The starting design was a nanobody (VHH), modelled with its CDR2 and CDR3 loops against a largely helical face of a bacterial plasmid stabilization protein. Every structure described here was predicted, and every change in binding was computed from those structures rather than measured.

Target sequence: MVQIKWLKSAKNDLKEIYDFVSLDSKRYAKFQIEKIQNKTEILKTGNIVGKKVSELDDENIREIFEGNYRIIYRIVSPEEIHIILIHHGARNLHNRAK

Starting nanobody: QVQLQESGGGLVQAGDSLRLSCAASGRTFSRYVYGWFRQAPGKEREFVAGINWELDITHYADFVKGRFTISRDNVKNTVYLQMNSLKPEDTAVYYCAAVGDQIFADEPEDFDYWGQGTQVTVSS

Co-folded model of the target and the binder:
Amino acid sequence: MVQIKWLKSAKNDLKEIYDFVSLDSKRYAKFQIEKIQNKTEILKTGNIVGKKVSELDDENIREIFEGNYRIIYRIVSPEEIHIILIHHGARNLHNRAK
Amino acid sequence: QVQLQESGGGLVQAGDSLRLSCAASGRTFSRYVYGWFRQAPGKEREFVAGINWELDITHYADFVKGRFTISRDNVKNTVYLQMNSLKPEDTAVYYCAAVGDQIFADEPEDFDYWGQGTQVTVSS
Repeated sequence: MVQIKWLKSAKNDLKEIYDFVSLDSKRYAKFQIEKIQNKTEILKTGNIVGKKVSELDDENIREIFEGNYRIIYRIVSPEEIHIILIHHGARNLHNRAK
Repeated sequence: QVQLQESGGGLVQAGDSLRLSCAASGRTFSRYVYGWFRQAPGKEREFVAGINWELDITHYADFVKGRFTISRDNVKNTVYLQMNSLKPEDTAVYYCAAVGDQIFADEPEDFDYWGQGTQVTVSS
């Protein structure tokens, strides 16, 4: 099984998402967080399921989607990936990936 | 700020169960993520389990999943670690930790507040 490590940037992104959605509904914010976390479980299969991130020139940085959120991860080794960003699809990614 | 006090450690036999307690206090303790860590002699402090108090969302290190359960009690303001099927390899000092403004945390560097630790010793 592939090990998933959440980088601090991705943990911070989850908090920001929770806070924003909570302005409208804490119940829905919790649901959204759980959906994002559950989506990352498909990455444990060892198959490369994400596509390359078009804004970035790195073959090892991939993305999967939960709704309008891009879950951006790095393939560190065959047995380890890092979740690096949770990004809303309409925002400029370039400044965040550096 | 939050203050943390662990209790419940001790000497047990392999296969036994033990419940650790972490009493939390402070005005906003319910908005914190709590974690249990352990440190065996000569080893680095390692993550065991974590819980987001408000959301009741839990997560576990792979090596303890299925044997340990983290929970919290809103009446007693306490986080628990229920440890079942204990092995000699579980011998360590167990630390409770907390951090605000996060959804989950699982690295020592993520946490701002730490208890003093409680010793768990599992004999074979």

Residues are numbered sequentially along each chain, not by an antibody scheme. In CDR3, I103 lay against target L14, K15 and Y18, while F104 rested on target W6, K11 and L14. Lysine can take part in such packing because its charge sits at the end of a long hydrocarbon chain. Binder D106 and D110 formed salt bridges with target K11, and binder Q102 hydrogen-bonded to target N12. In CDR2, L55 leaned on target Y18 and made a backbone hydrogen bond with target K30, and I57 sat against target K30 and E34. Each mutant was compared with the working design, meaning the best design found up to that point.

The first mutant, D101S, left predicted affinity about the same. The CDR3 aspartate had only grazed target K15, and serine did likewise. An acid near a lysine can look important, but this charge seemed to contribute little in the starting pose. The working design kept D101.

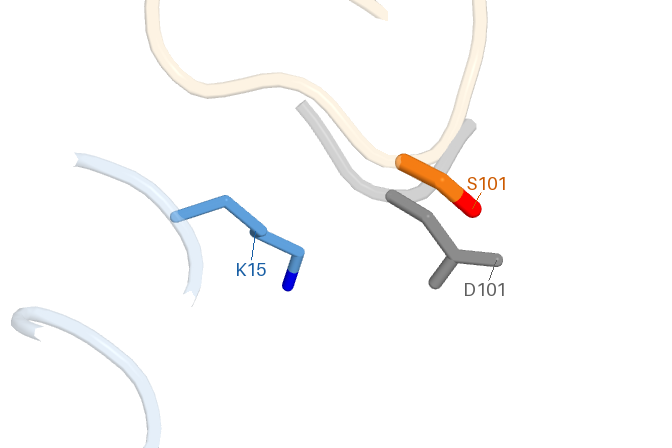
D101S beside target K15, with the old side chain in gray, the new one in orange and the target residue in blue. The close-ups each come from a single predicted structure, whose polar contacts are dashed; the text follows the consensus of the predictions, so the two can differ.

F104Y decreased predicted affinity sharply. Phenylalanine had fitted against target W6, K11 and L14, whereas the tyrosine mutant could not be placed reliably on the target. Tyrosine adds only a hydroxyl, which needs both room and a hydrogen-bond partner, and this mostly nonpolar site may have offered neither.

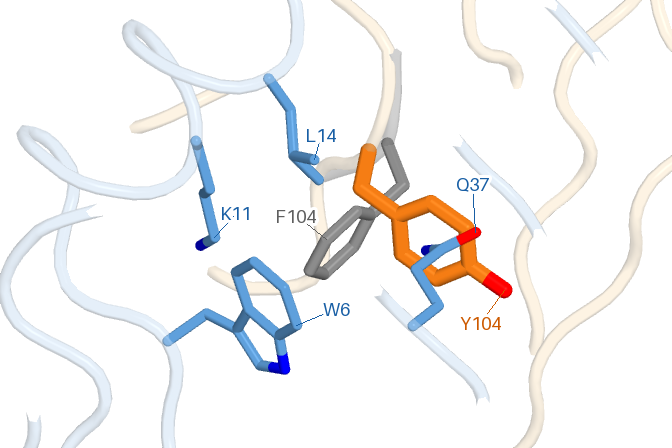
F104Y laid onto the earlier design's pose, with target W6, K11, L14 and Q37.

At the neighbouring position, I103F caused a large decrease in predicted affinity. Isoleucine had nestled among target L14, K15 and Y18, but with phenylalanine no dependable binding pose emerged. Both are hydrophobic, so the likelier problem was shape, with a broad, rigid ring replacing a compact branched chain.

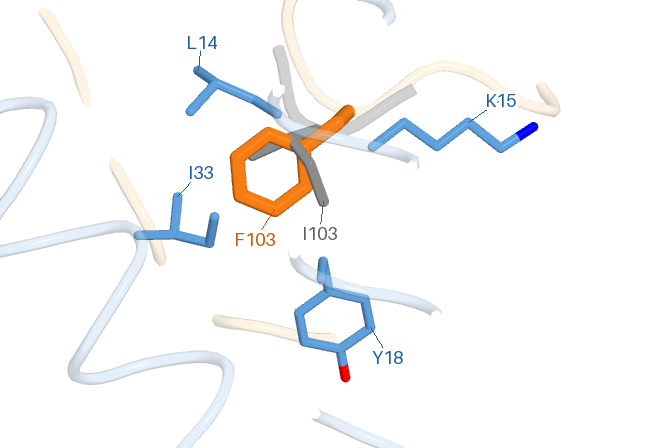
I103F with target L14, K15, Y18 and I33.

In CDR2, E54A also decreased predicted affinity greatly. The glutamate had made only glancing contact with target Y18 and K26, yet without it the nanobody's placement became uncertain. Attraction to a lysine-rich surface may have mattered, but the direct contacts did not explain so large a loss.

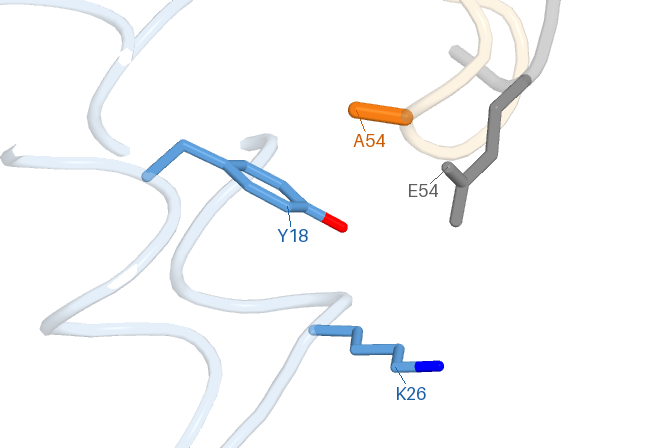
E54A with target Y18 and K26.

With E54W at the same position, predicted affinity decreased. The nanobody adopted a different pose, in which the tryptophan lay against target W6, L14, I33 and Q37 instead of near Y18 and K26. Target W6 and L14 had been partners of binder F104, so the new ring may have competed for that patch. A residue can gain contacts while the complex as a whole fares worse.

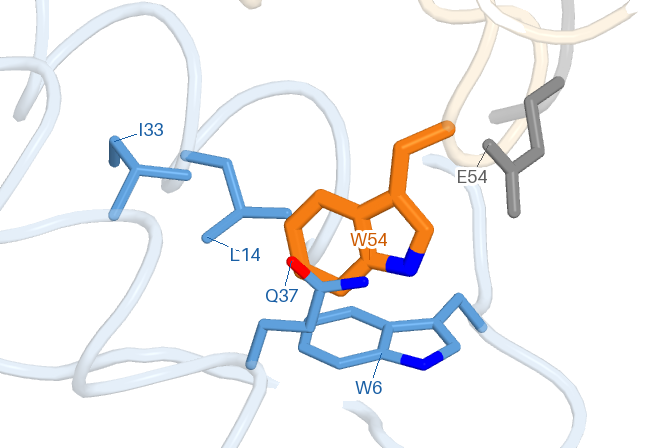
E54W with target W6, L14, I33 and Q37, the old binder laid onto the new pose.

F104A produced a steep decrease in predicted affinity. Alanine lacks the ring that had covered target W6, K11 and L14, and the mutant had no well-defined pose. A lone methyl group was presumably too small to hold this part of CDR3 on the target.

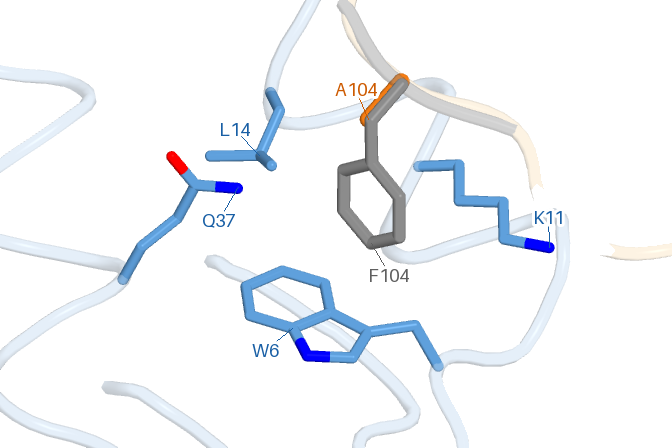
F104A superimposed on the earlier design's pose, with target W6, K11, L14 and Q37.

Predicted affinity was essentially unchanged by D101M. Like aspartate, methionine merely brushed target K15. Acidic, small polar and long nonpolar side chains had now performed alike here, suggesting a tolerant position at the edge of the interface. D101 again stayed.

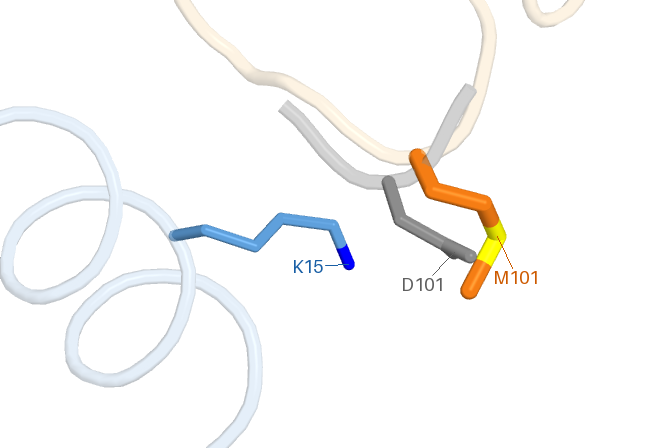
D101M beside target K15.

E107D, in CDR3, decreased predicted affinity by a wide margin. Glutamate had just reached target K5 and K11, while aspartate made no consistent contact, and the hydrogen bond from binder Q102 to target N12 disappeared. Since the charge was preserved, shorter reach or an altered loop shape could have been responsible, though such light contacts left the size of the effect unexplained.

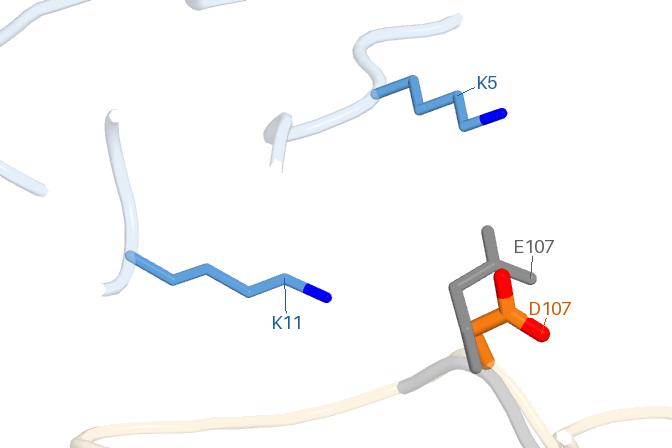
E107D with target K5 and K11.

A large decrease in predicted affinity followed Q102P. The glutamine's hydrogen bond to target N12 was lost, and proline found no lasting contact in its place. Proline also restricts the backbone, so it may have distorted the loop just ahead of binder I103 and F104. This mutant could not separate the two effects.

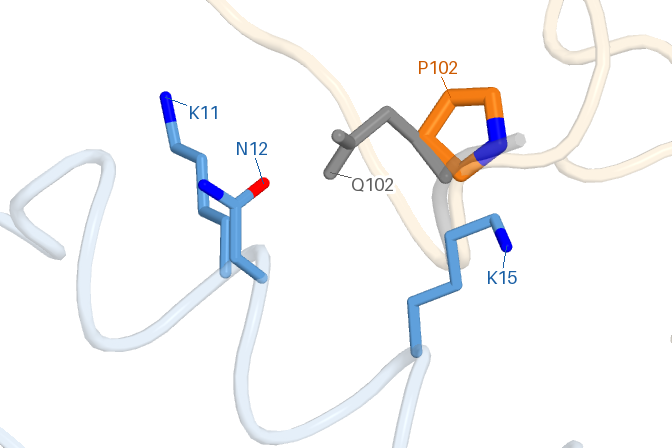
Q102P with target K11, N12 and K15.

F104W decreased predicted affinity. Tryptophan retained the packing against target W6, K11 and L14 and extended to Q37, but binder Q102 lost its hydrogen bond to target N12. The larger ring could evidently occupy the site, perhaps at the cost of a poorer fit for the surrounding loop. The starting sequence remained the working design.

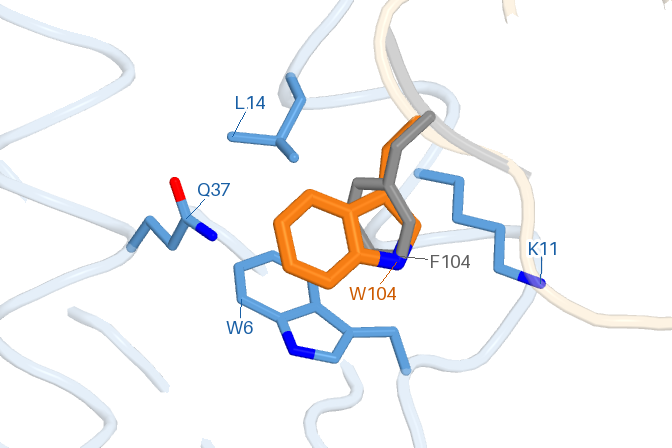
F104W with target W6, K11, L14 and Q37.

D110E increased predicted affinity. Glutamate lay against target K11 and formed a salt bridge with it, just as aspartate had. Its extra methylene may have allowed a more comfortable geometry, although the contacts showed no clear reason for the gain. The hydrogen bond from binder Q102 to target N12 vanished here too, so it was dispensable in this mutant and was probably not the whole explanation for the earlier losses. D110E was carried into the working design.

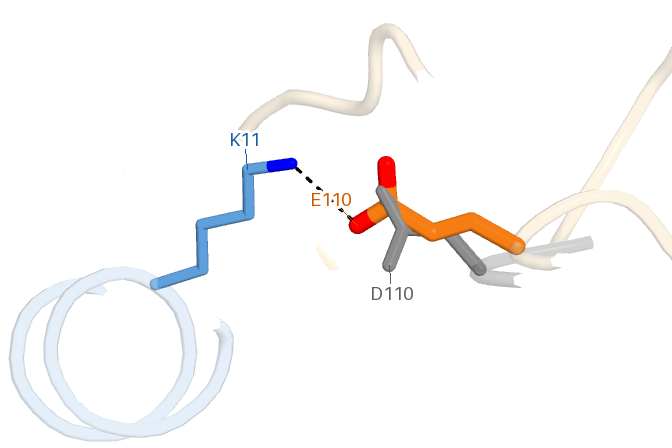
D110E beside target K11.

On that background, L55R increased predicted affinity. Arginine kept leucine's contact with target Y18 and formed a salt bridge with target D19, while the backbone hydrogen bond with target K30 was lost. Arginine plausibly suited the site because its long stem could lie along the aromatic ring while its charged tip reached the adjacent acid.

The neighbours adjusted as well. Binder D56 gained a salt bridge with target K30, binder I57 moved from target E34 to I33, and binder I103 added contact with target K11. The benefit may therefore have been spread across both loops. The working design now carried L55R and D110E.

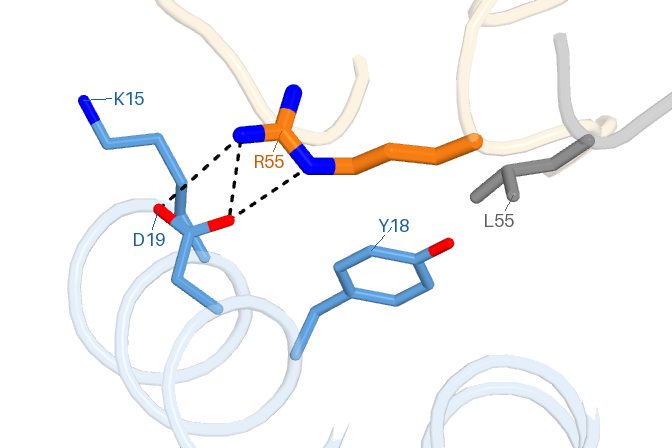
L55R with target K15, Y18 and D19.

Against this new working design, F104G decreased predicted affinity severely. With no side chain left to meet target W6, K11 and L14, the nanobody had no trustworthy pose. Glycine may also have loosened the loop, but the similar result with alanine pointed to lost packing as the main cause.

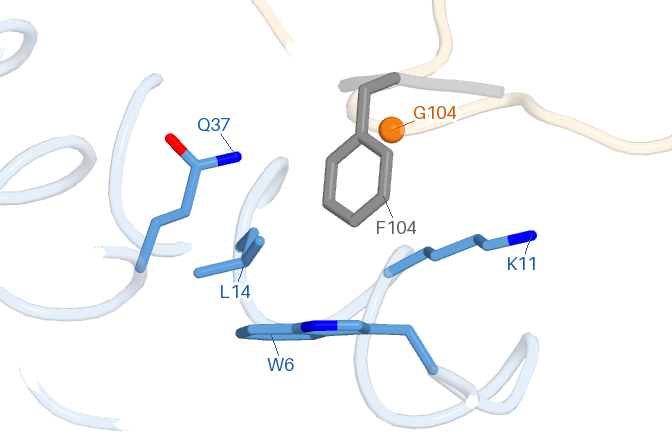
F104G with target W6, K11, L14 and Q37.

R55M brought a decrease in predicted affinity. Methionine lay against target Y18, K30 and I33 and restored the backbone hydrogen bond with K30, but could not form the salt bridge with target D19. Elsewhere, binder E54 paired with target K26, binder E110 gained packing against target K11, and binder I57 shifted from target I33 back to E34. Binder D56 lost its salt bridge with target K30, and binder I103 its contact with target K11. Both leucine and methionine had now fallen short of arginine, suggesting that nonpolar packing did not replace its charge and the arrangement that came with it. R55 was retained.

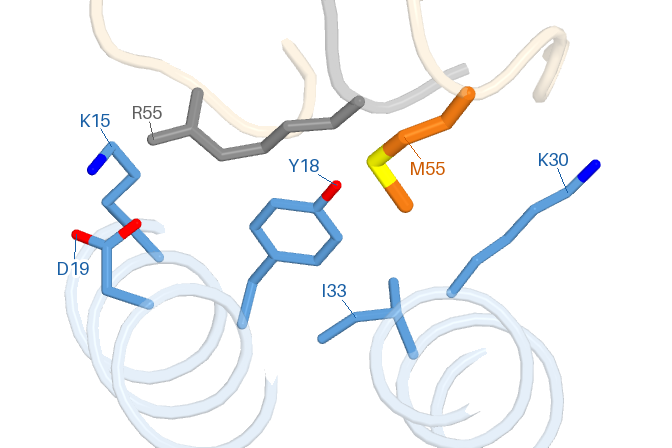
R55M with target K15, Y18, D19, K30 and I33.

With A105D, predicted affinity decreased drastically. Alanine had scarcely met target K11, and although an acid might seem a natural partner for that lysine, the mutant's position on the target was unresolved. One possibility is that a larger, charged group could not be accommodated so close to the nonpolar patch occupied by binder F104.

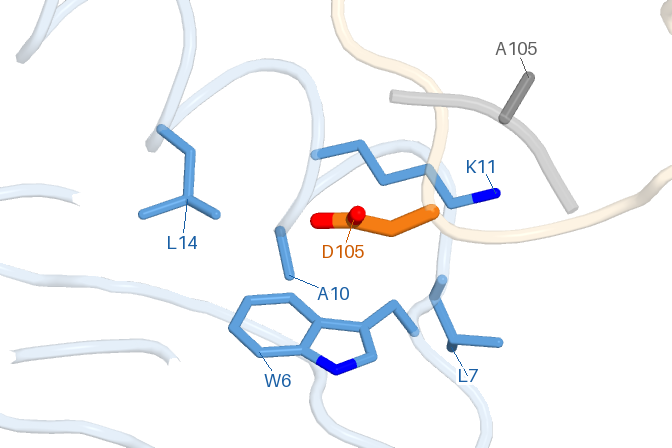
A105D laid onto the earlier design's pose, with target W6, L7, A10, K11 and L14.

F104L decreased predicted affinity. Leucine still contacted target W6, K11 and L14, and binder D56 gained a backbone hydrogen bond with target K30, but binder I103 came away from target K11. Like tryptophan, leucine seemed to supply enough hydrophobic bulk to occupy the site without matching the fit of phenylalanine's flat ring.

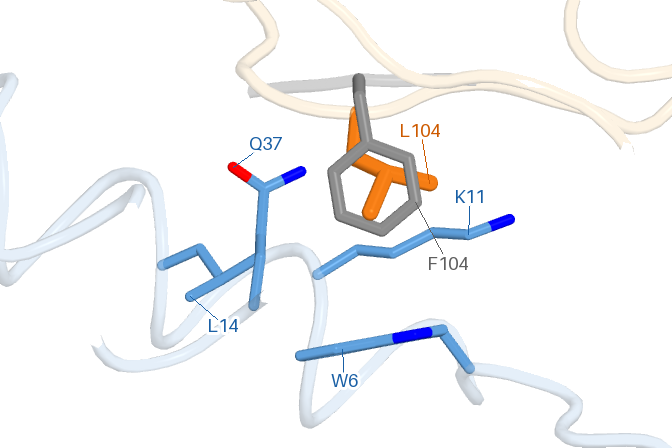
F104L with target W6, K11, L14 and Q37.

I103Y led to a large decrease in predicted affinity. Tyrosine kept the contacts with target L14, K15 and Y18 but exchanged K11 for I33. Binder R55 lost both target Y18 and D19, and binder I57 lost target I33. Other binder residues took over, with R31 forming a salt bridge to target D19, W53 resting on target Y18 and E54 hydrogen-bonding to it, but these did not compensate. Together with I103F, this suggested that an aromatic ring was too bulky here, perhaps because it intruded on surface used by CDR2.

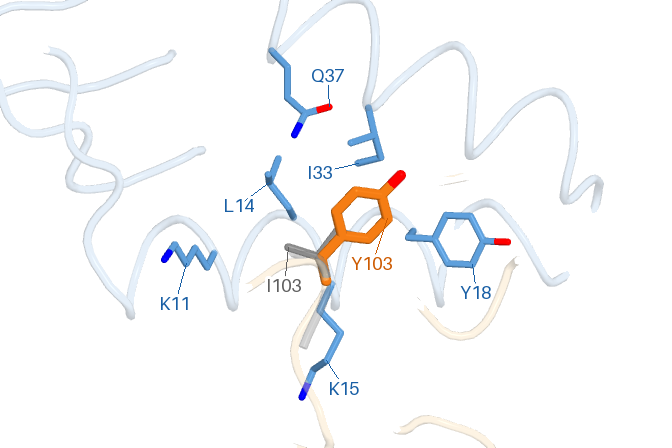
I103Y with target K11, L14, K15, Y18, I33 and Q37.

The best design overall carried L55R and D110E. Its predicted affinity was far higher than that of the starting nanobody, and its interface was modelled with confidence.

Final nanobody: QVQLQESGGGLVQAGDSLRLSCAASGRTFSRYVYGWFRQAPGKEREFVAGINWERDITHYADFVKGRFTISRDNVKNTVYLQMNSLKPEDTAVYYCAAVGDQIFADEPEEFDYWGQGTQVTVSS

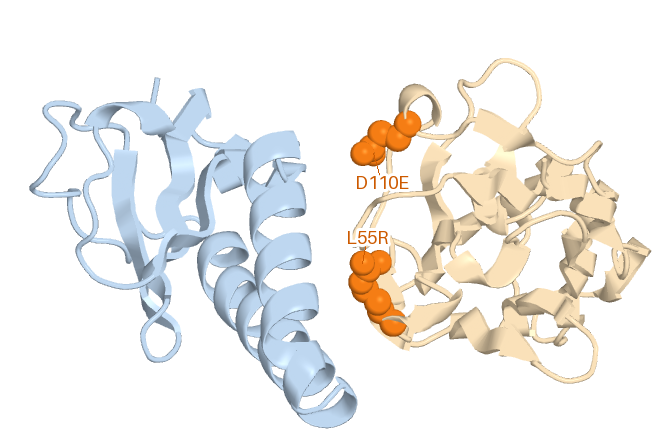
The whole final complex, with the target in pale blue, the binder in pale orange and the side chains changed by L55R and D110E as orange spheres.

For this target, the predictions favored a closely fitted hydrophobic centre surrounded by complementary charges. At the centre, binder position 104 did best as phenylalanine against target W6, K11 and L14, and position 103 as a compact, branched isoleucine against target K11, L14, K15 and Y18. In CDR2, arginine was preferred at 55, where it could both lie on target Y18 and pair with target D19, while binder I57 covered target I33.

Around that centre, binder acids met target lysines. D106 and E110 paired with target K11, with glutamate preferred over aspartate at 110, and D56 paired with target K30. The final model also joined framework D62 to target K44 and binder D101 to target K15, although position 101 had tolerated substitution in the starting design, and D56, D62 and D106 were never varied.

The predictions argued against shrinking, enlarging or adding a hydroxyl to binder F104, and against an aromatic ring at 103, proline at 102 or aspartate at 105. They also favored keeping the glutamates at binder positions 54 and 107, however slight their contacts with the target appeared.